Target, the molybdopterin synthase sulfur carrier subunit from Actinomycetota: MATVRLFAAARDAAGTGRDELPGDTVGDVLSAARERYGPAFEAVLGTCKIWVNGEPAGPTDSIGTADELAVLPPVSGG

Starting design, a 68-residue minibinder: GLSKEEIEERQRKLMRKLMKLYFRYIDEHDDDSPLSKEIEKAIAKFTSGKSKNIDLLKKFEKLVKKLQ

Predicted complex (target, then binder):
Amino acid sequence: MATVRLFAAARDAAGTGRDELPGDTVGDVLSAARERYGPAFEAVLGTCKIWVNGEPAGPTDSIGTADELAVLPPVSGG
Amino acid sequence: GLSKEEIEERQRKLMRKLMKLYFRYIDEHDDDSPLSKEIEKAIAKFTSGKSKNIDLLKKFEKLVKKLQ
Repeated sequence: MATVRLFAAARDAAGTGRDELPGDTVGDVLSAARERYGPAFEAVLGTCKIWVNGEPAGPTDSIGTADELAVLPPVSGG
Repeated sequence: GLSKEEIEERQRKLMRKLMKLYFRYIDEHDDDSPLSKEIEKAIAKFTSGKSKNIDLLKKFEKLVKKLQ
């Protein structure tokens, strides 16, 4: 289980700012998020940057119980 | 002045520190405060890749100081 932190539009679409999701990689965790939160969240996720512990992350990056995955939508209203 | 590479490197280091402090902060406090919104906006601005300037760096430094 990895901790997921959801910001702004991603928080609104998911209905929560924090959750714990299964997966051994960033990609697995994001797949679990799409399944849990549904298509509205999936649409927002496509606009988001993904960071782990404050660093950019890719889908094959490993993730564990001590890690925090941040879902970061683009700024709105600039 | 700082070069683009130096600004980006410092921002990256401060970004890691800011996120650690921020997550600790919102675990211990309500996450709908004006401060939390300010921090989230600054983080989003950095991750968009459009704001790689000294002003954003100074903002990160201020936010880290507030959270310490």

The site is a set of target strands exposing Phe7, Trp51 and Leu72, bordered by Arg5, Arg11 and Arg18 and by loops carrying Ala8, Gly54, Glu55, Pro73 and Val75. The binder lays its first two helices across it. Each mutant below is compared with its parent, the best design up to that point. All structures, and all gains or losses in binding, are computed, with no measurement to confirm them.

## F23Y and E40R

The predicted effect of F23Y with E40R is negative. In the parent, binder Phe23 rests against target Arg5, Phe7 and Glu68, while binder Glu40 touches Phe7 and forms a salt bridge with Arg11. The mutant cannot be placed reliably, so its contacts are unknown. Repulsion between the new arginine and target Arg11 is plausible, but the added hydroxyl may also cost something.

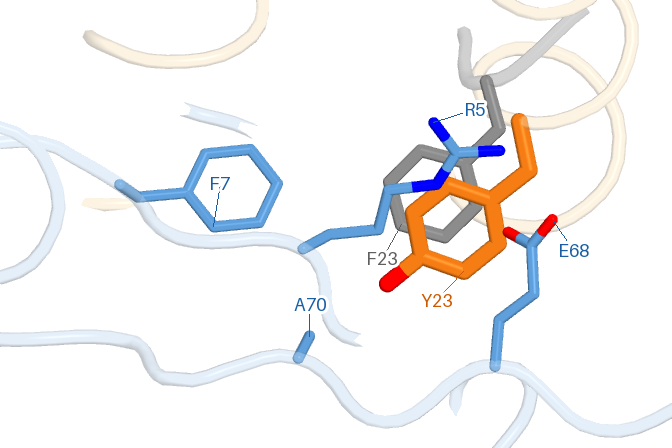
F23Y near target Arg5, Phe7 and Glu68, with the old side chain gray, the new one orange and target residues blue. Dashes in these pictures mark polar contacts in a single prediction; some don't hold up in repeat predictions, and the text doesn't count them.

## M19V and A44I

Combining M19V with A44I gives a poorer predicted binder. The parent's Met19 only grazes target Trp51, Gly54 and Ala70, and its Ala44 meets target Val75. No dependable arrangement emerges for the mutant. Both replacements put beta-branched residues in helices, which might strain the fold or the fit.

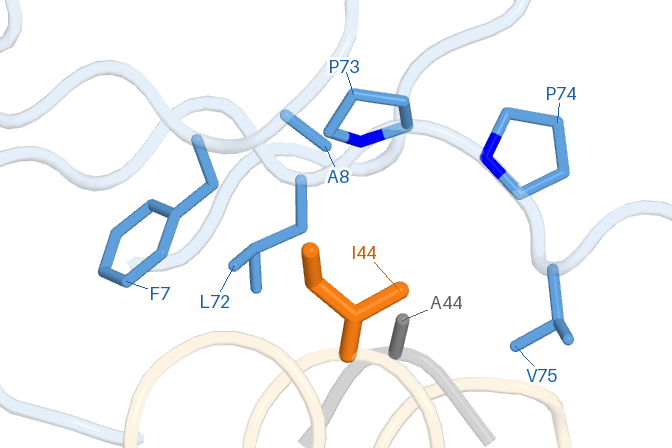
A44I beside target Phe7, Ala8 and Leu72 through Val75.

## A44M

On its own, A44M is predicted to stabilize the complex. Alanine at this spot on the binder's second helix contacts target Val75, whereas methionine reaches Phe7, Ala8 and Pro73. Binder Glu40 also gains a hydrogen bond to the backbone of target Ala8. The long, flexible side chain probably fills hydrophobic space that a methyl group leaves open. This mutant becomes the parent.

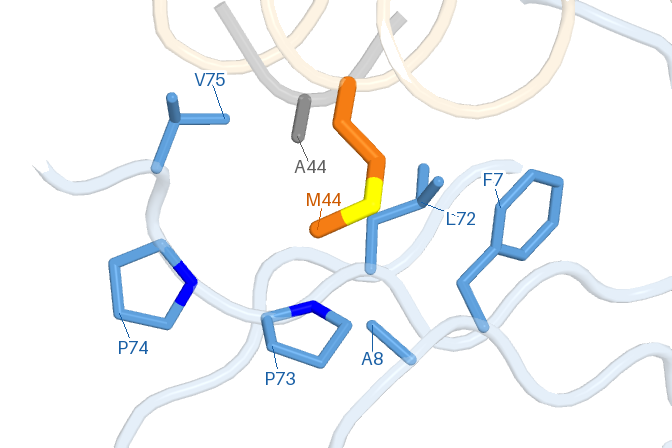
A44M with target Phe7, Ala8, Pro73 and Val75.

## Y22N and D27S

Y22N plus D27S is expected to hurt badly. On the parent's first helix, Tyr22 lies against target Phe7 and Asp27 pairs with target Arg5. Asparagine offers no aromatic face and serine no charge, so both interactions are presumably weakened, although the mutant's placement is too uncertain to check.

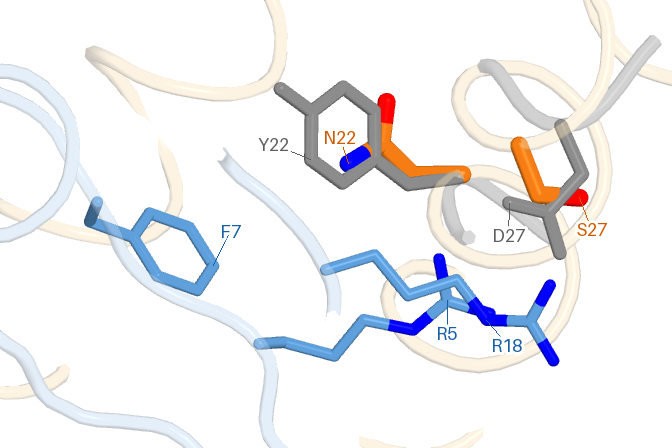
Y22N and D27S laid onto the parent's pose, with target Arg5, Phe7 and Arg18.

## E40W and K50Y

The pair E40W and K50Y is computed to be unfavorable. Binder Trp40 touches target Phe7 and Leu72 but gives up glutamate's salt bridge to Arg11 and hydrogen bond to Ala8. Its neighbors shift too: binder Ile43 leaves Phe7, and Met44 trades Phe7 and Ala8 for Leu72. A new salt bridge from binder Asp31 to Arg11 apparently fails to compensate. Binder loop position 50 makes no lasting contact either way, so the bulky tryptophan is the likelier cause, though it is not tested alone.

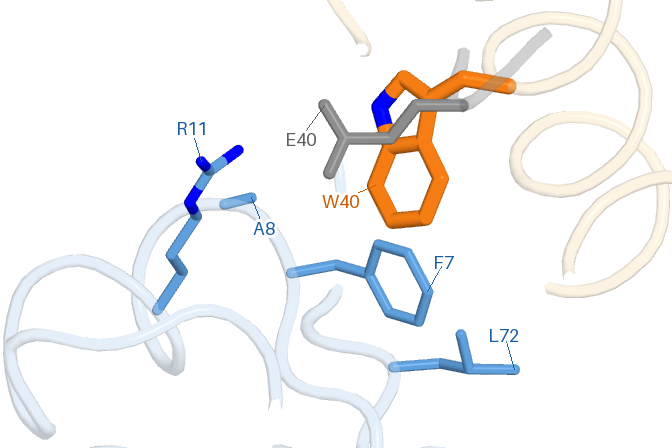
E40W among target Phe7, Ala8, Arg11 and Leu72.

## R16Y and I43V

With R16Y and I43V, the predicted effect is strongly negative. Binder Arg16 contacts target Gly54 and pairs with Glu55; tyrosine instead lies against Asn53 and Gly54. Binder Val43 still touches target Phe7, with one carbon fewer than isoleucine, and binder Glu40 gains packing against Ala8. A poor fit of the ring against the loop or thinner coverage of Phe7 could each contribute.

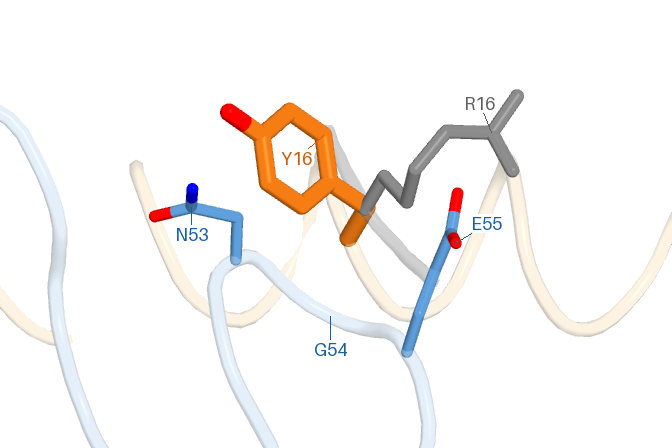
R16Y at the target loop of Asn53, Gly54 and Glu55.

## S48E

S48E leaves predicted binding about the same. Serine, at the end of the binder's second helix, only skims target Lys49 and Val75. Glutamate settles against Val75, as does binder Lys45. Charged side chains brushing a valine probably add little, and the replacement is not kept.

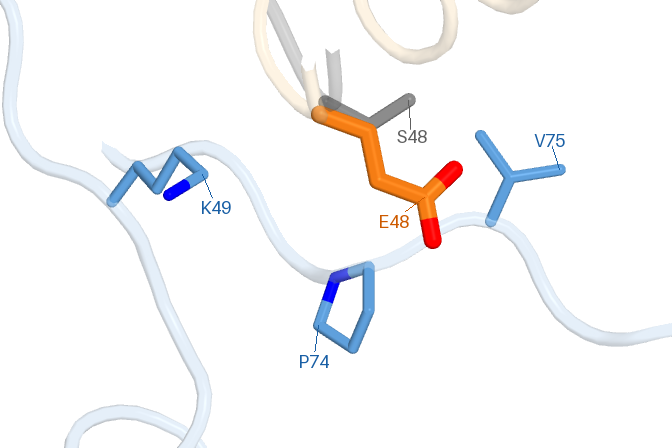
S48E next to target Lys49, Pro74 and Val75.

## Y22W and M44T

Together, Y22W and M44T are predicted to destabilize the complex. Binder Trp22 keeps tyrosine's contact with target Phe7, but Thr44 loses methionine's reach to Phe7 and Ala8 and hardly meets Pro73 or Val75. Elsewhere in the binder, Glu40 loses its salt bridge, Ile43 moves from target Phe7 to Leu72, and Thr47 leaves Leu72. Shortening residue 44 fits the loss, although the larger ring at 22 could also drive the rearrangement.

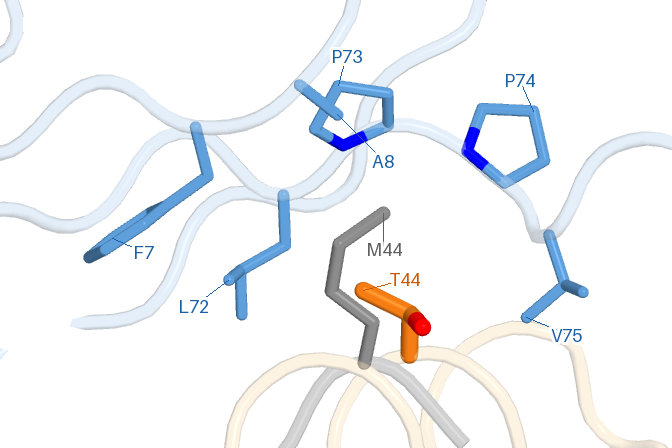
M44T with target Phe7, Ala8, Pro73 and Val75.

## E40S and K45W

A much poorer predicted binder results from E40S with K45W. Serine cannot reproduce binder Glu40's salt bridge to target Arg11 and is probably too short for its contacts with Phe7 and Ala8. Binder Lys45 has only a glancing contact with target Val75. The mutant has no trustworthy modelled position, so the tryptophan's part is unclear.

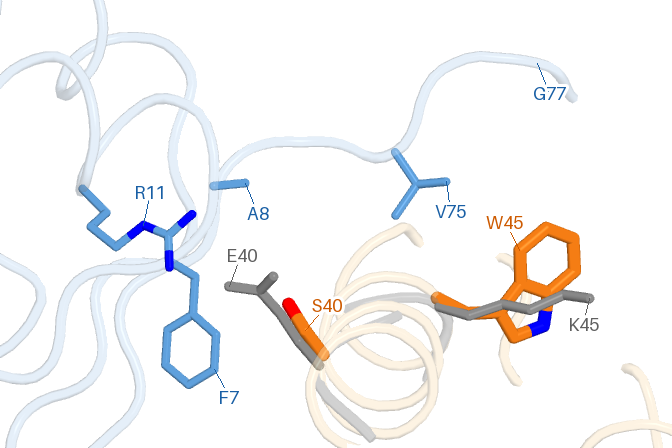
E40S and K45W near target Phe7, Ala8, Arg11 and Val75.

## M44A and F46Y

M44A combined with F46Y is expected to hurt. Binder residue 44 withdraws from target Phe7, Ala8 and Pro73 to Val75, and binder Glu40 loses its hydrogen bond to Ala8. Binder residue 46 sits against target Trp51 with either ring. Undoing the earlier methionine gain could explain the result, leaving the effect of the hydroxyl unresolved.

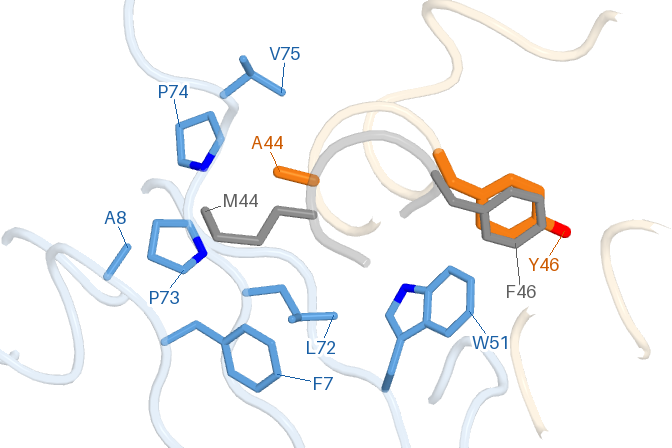
M44A and F46Y with target Phe7, Ala8, Trp51, Pro73 and Val75.

## M44A and T47P

Pairing M44A with T47P is computed to be very unfavorable. Besides removing the methionine, this replaces binder Thr47, which contacts target Trp51 and Leu72. Proline lacks the backbone NH needed for helical hydrogen bonding and may distort the end of the second helix. That remains an inference, since the mutant does not settle into a credible complex.

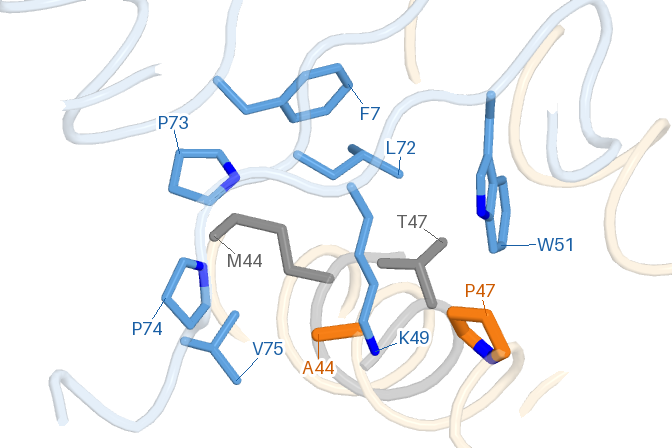
M44A and T47P facing target Phe7, Trp51, Leu72 and Pro73.

## M15F and R16P

M15F with R16P is predicted to stabilize the complex greatly. Binder Met15 makes only marginal contact with target Trp51 and Gly54 in the parent, whereas phenylalanine lies against both. Binder Pro16 keeps the Gly54 contact but drops arginine's interactions with Glu55, and binder Met19 now reaches target Phe7.

A flat ring suits both a tryptophan and the exposed backbone of a glycine, and compact proline may let the helix sit close to that loop. The credit cannot be divided, but the pair more than absorbs a lost salt bridge and a proline within a helix. Both replacements are carried forward.

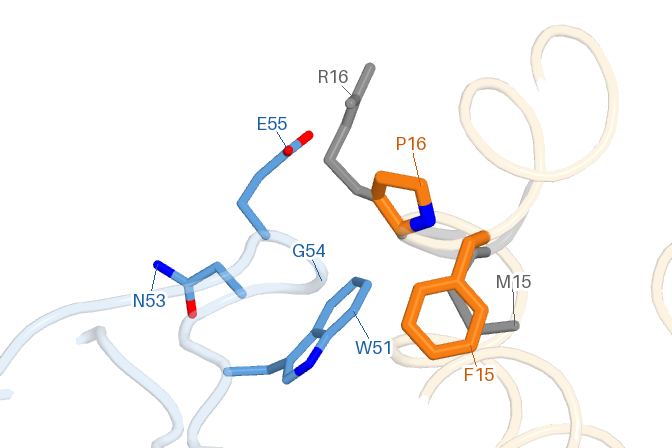
M15F and R16P beside target Trp51, Asn53, Gly54 and Glu55.

## D30G and D31V

The predicted effect of D30G with D31V is positive. Neither aspartate, in the loop after the binder's first helix, holds a steady contact in the parent. Val31 now leans on target Arg11, presumably along its aliphatic portion, while Gly30 stays free. The gain could come from that contact, from glycine's backbone freedom, or from less crowded negative charge in the loop. Both join the parent.

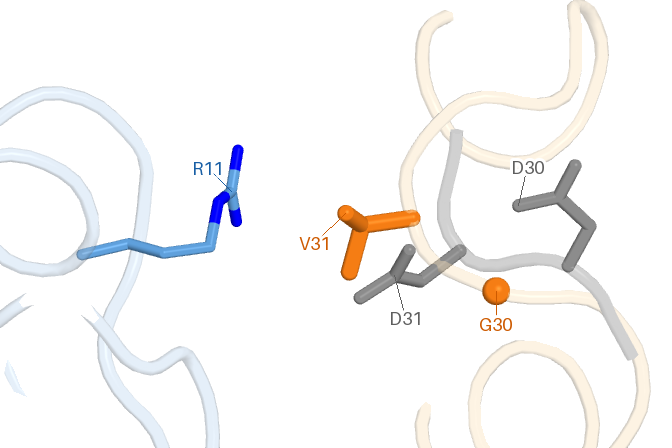
D30G and D31V with target Arg11.

## T47S and D55A

T47S plus D55A is computed to be roughly neutral. Binder Ser47 retains threonine's contacts with target Trp51 and Leu72 and adds a hydrogen bond to Trp51. Binder position 55, on the third helix, stays out of the interface. The new bond may merely replace one to water, and the parent is unchanged.

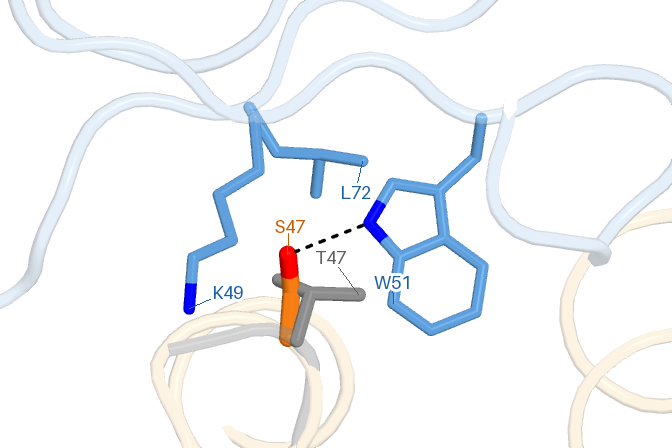
T47S near target Lys49, Trp51 and Leu72.

## Y25R

The single replacement Y25R makes a far poorer predicted binder. Neither residue at this first-helix position has a persistent target contact, and the only contact lost is between binder Pro16 and target Gly54. The contacts do not explain so large a drop. Tyr25 may support the binder's own fold and thereby position the helix.

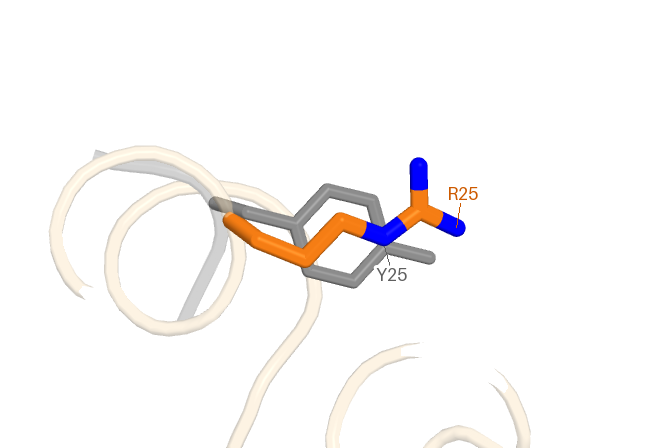
Y25R, with no target residue close enough to be drawn.

## S33D and K41L

Predicted binding hardly moves with S33D and K41L. Binder positions 33, in the loop, and 41, on the second helix, engage the target neither before nor after. Binder Glu40 picks up packing against target Ala8 without evident benefit, and neither replacement is kept.

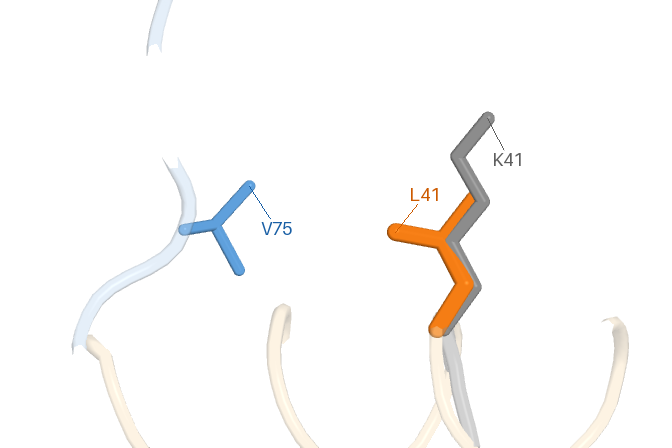
K41L with target Val75.

## P16R and M44A

Restoring two starting residues, through P16R and M44A, is expected to hurt severely. Binder Arg16 still touches target Gly54 and regains the Glu55 salt bridge. Binder Ala44 abandons Phe7, Ala8 and Pro73 for a faint touch on Val75, and binder Glu40 again loses its hydrogen bond to Ala8. The drop is larger than the earlier gain from A44M, hinting that proline contributes in its own right, although the backgrounds differ.

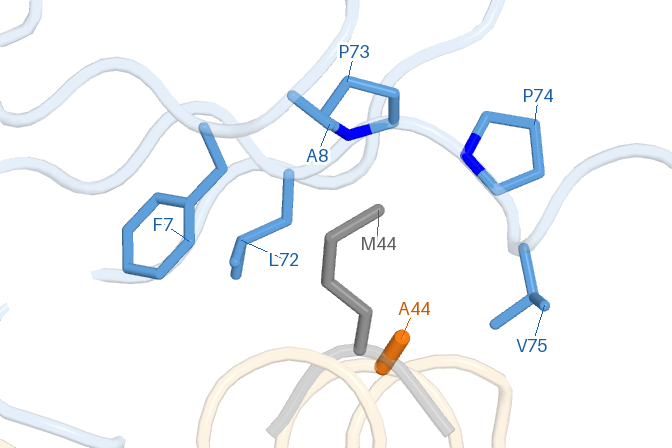
M44A beside target Phe7, Ala8, Pro73 and Val75.

## The resulting design

The best design carries M15F, R16P, D30G, D31V and A44M, and is a far better predicted binder than the start, with a confidently modelled interface.

Its sequence is: GLSKEEIEERQRKLFPKLMKLYFRYIDEHGVDSPLSKEIEKAIMKFTSGKSKNIDLLKKFEKLVKKLQ

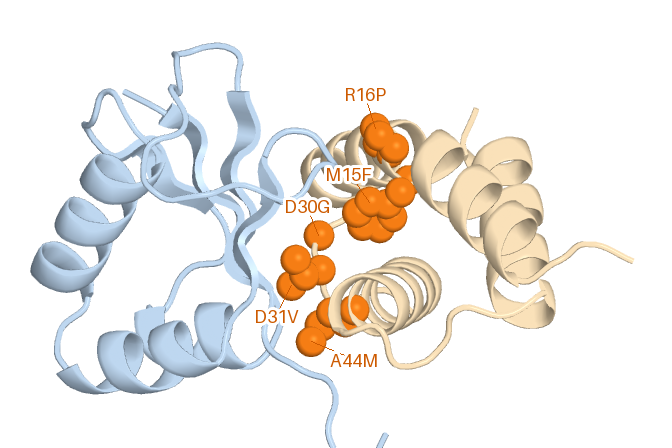
The whole final complex, with the target pale blue, the binder pale orange and side chains that differ from the start as orange spheres.

The predictions favor covering the target's two exposed aromatics with hydrophobic side chains. Target Phe7 is surrounded by binder Met19, Tyr22, Phe23, Ile43 and Met44. The clearest preference is for long, flexible methionine at 44, as every mutant placing alanine, threonine or isoleucine there fares worse. Target Trp51 takes aromatic rings at binder positions 15 and 46 and a small hydroxyl residue at 47, while the Phe15 and Pro16 pair suits the adjacent Gly54 loop.

Around that core, the predictions favor keeping acidic residues opposite the target's arginines: binder Asp27 for Arg5 and Arg18, and Glu40 for Arg11 and the Ala8 backbone. The evidence for both comes from double replacements. Gly30 with Val31 is favored in the binder loop near Arg11, whereas the salt bridge to target Glu55 is dispensable.

Extra contact at target Val75 brings little predicted gain. The changes to avoid are those that strip the acidic partners, shrink the side chains around Phe7, put proline at binder position 47, or swap binder Tyr25 for arginine, even though that residue makes no steady contact with the target.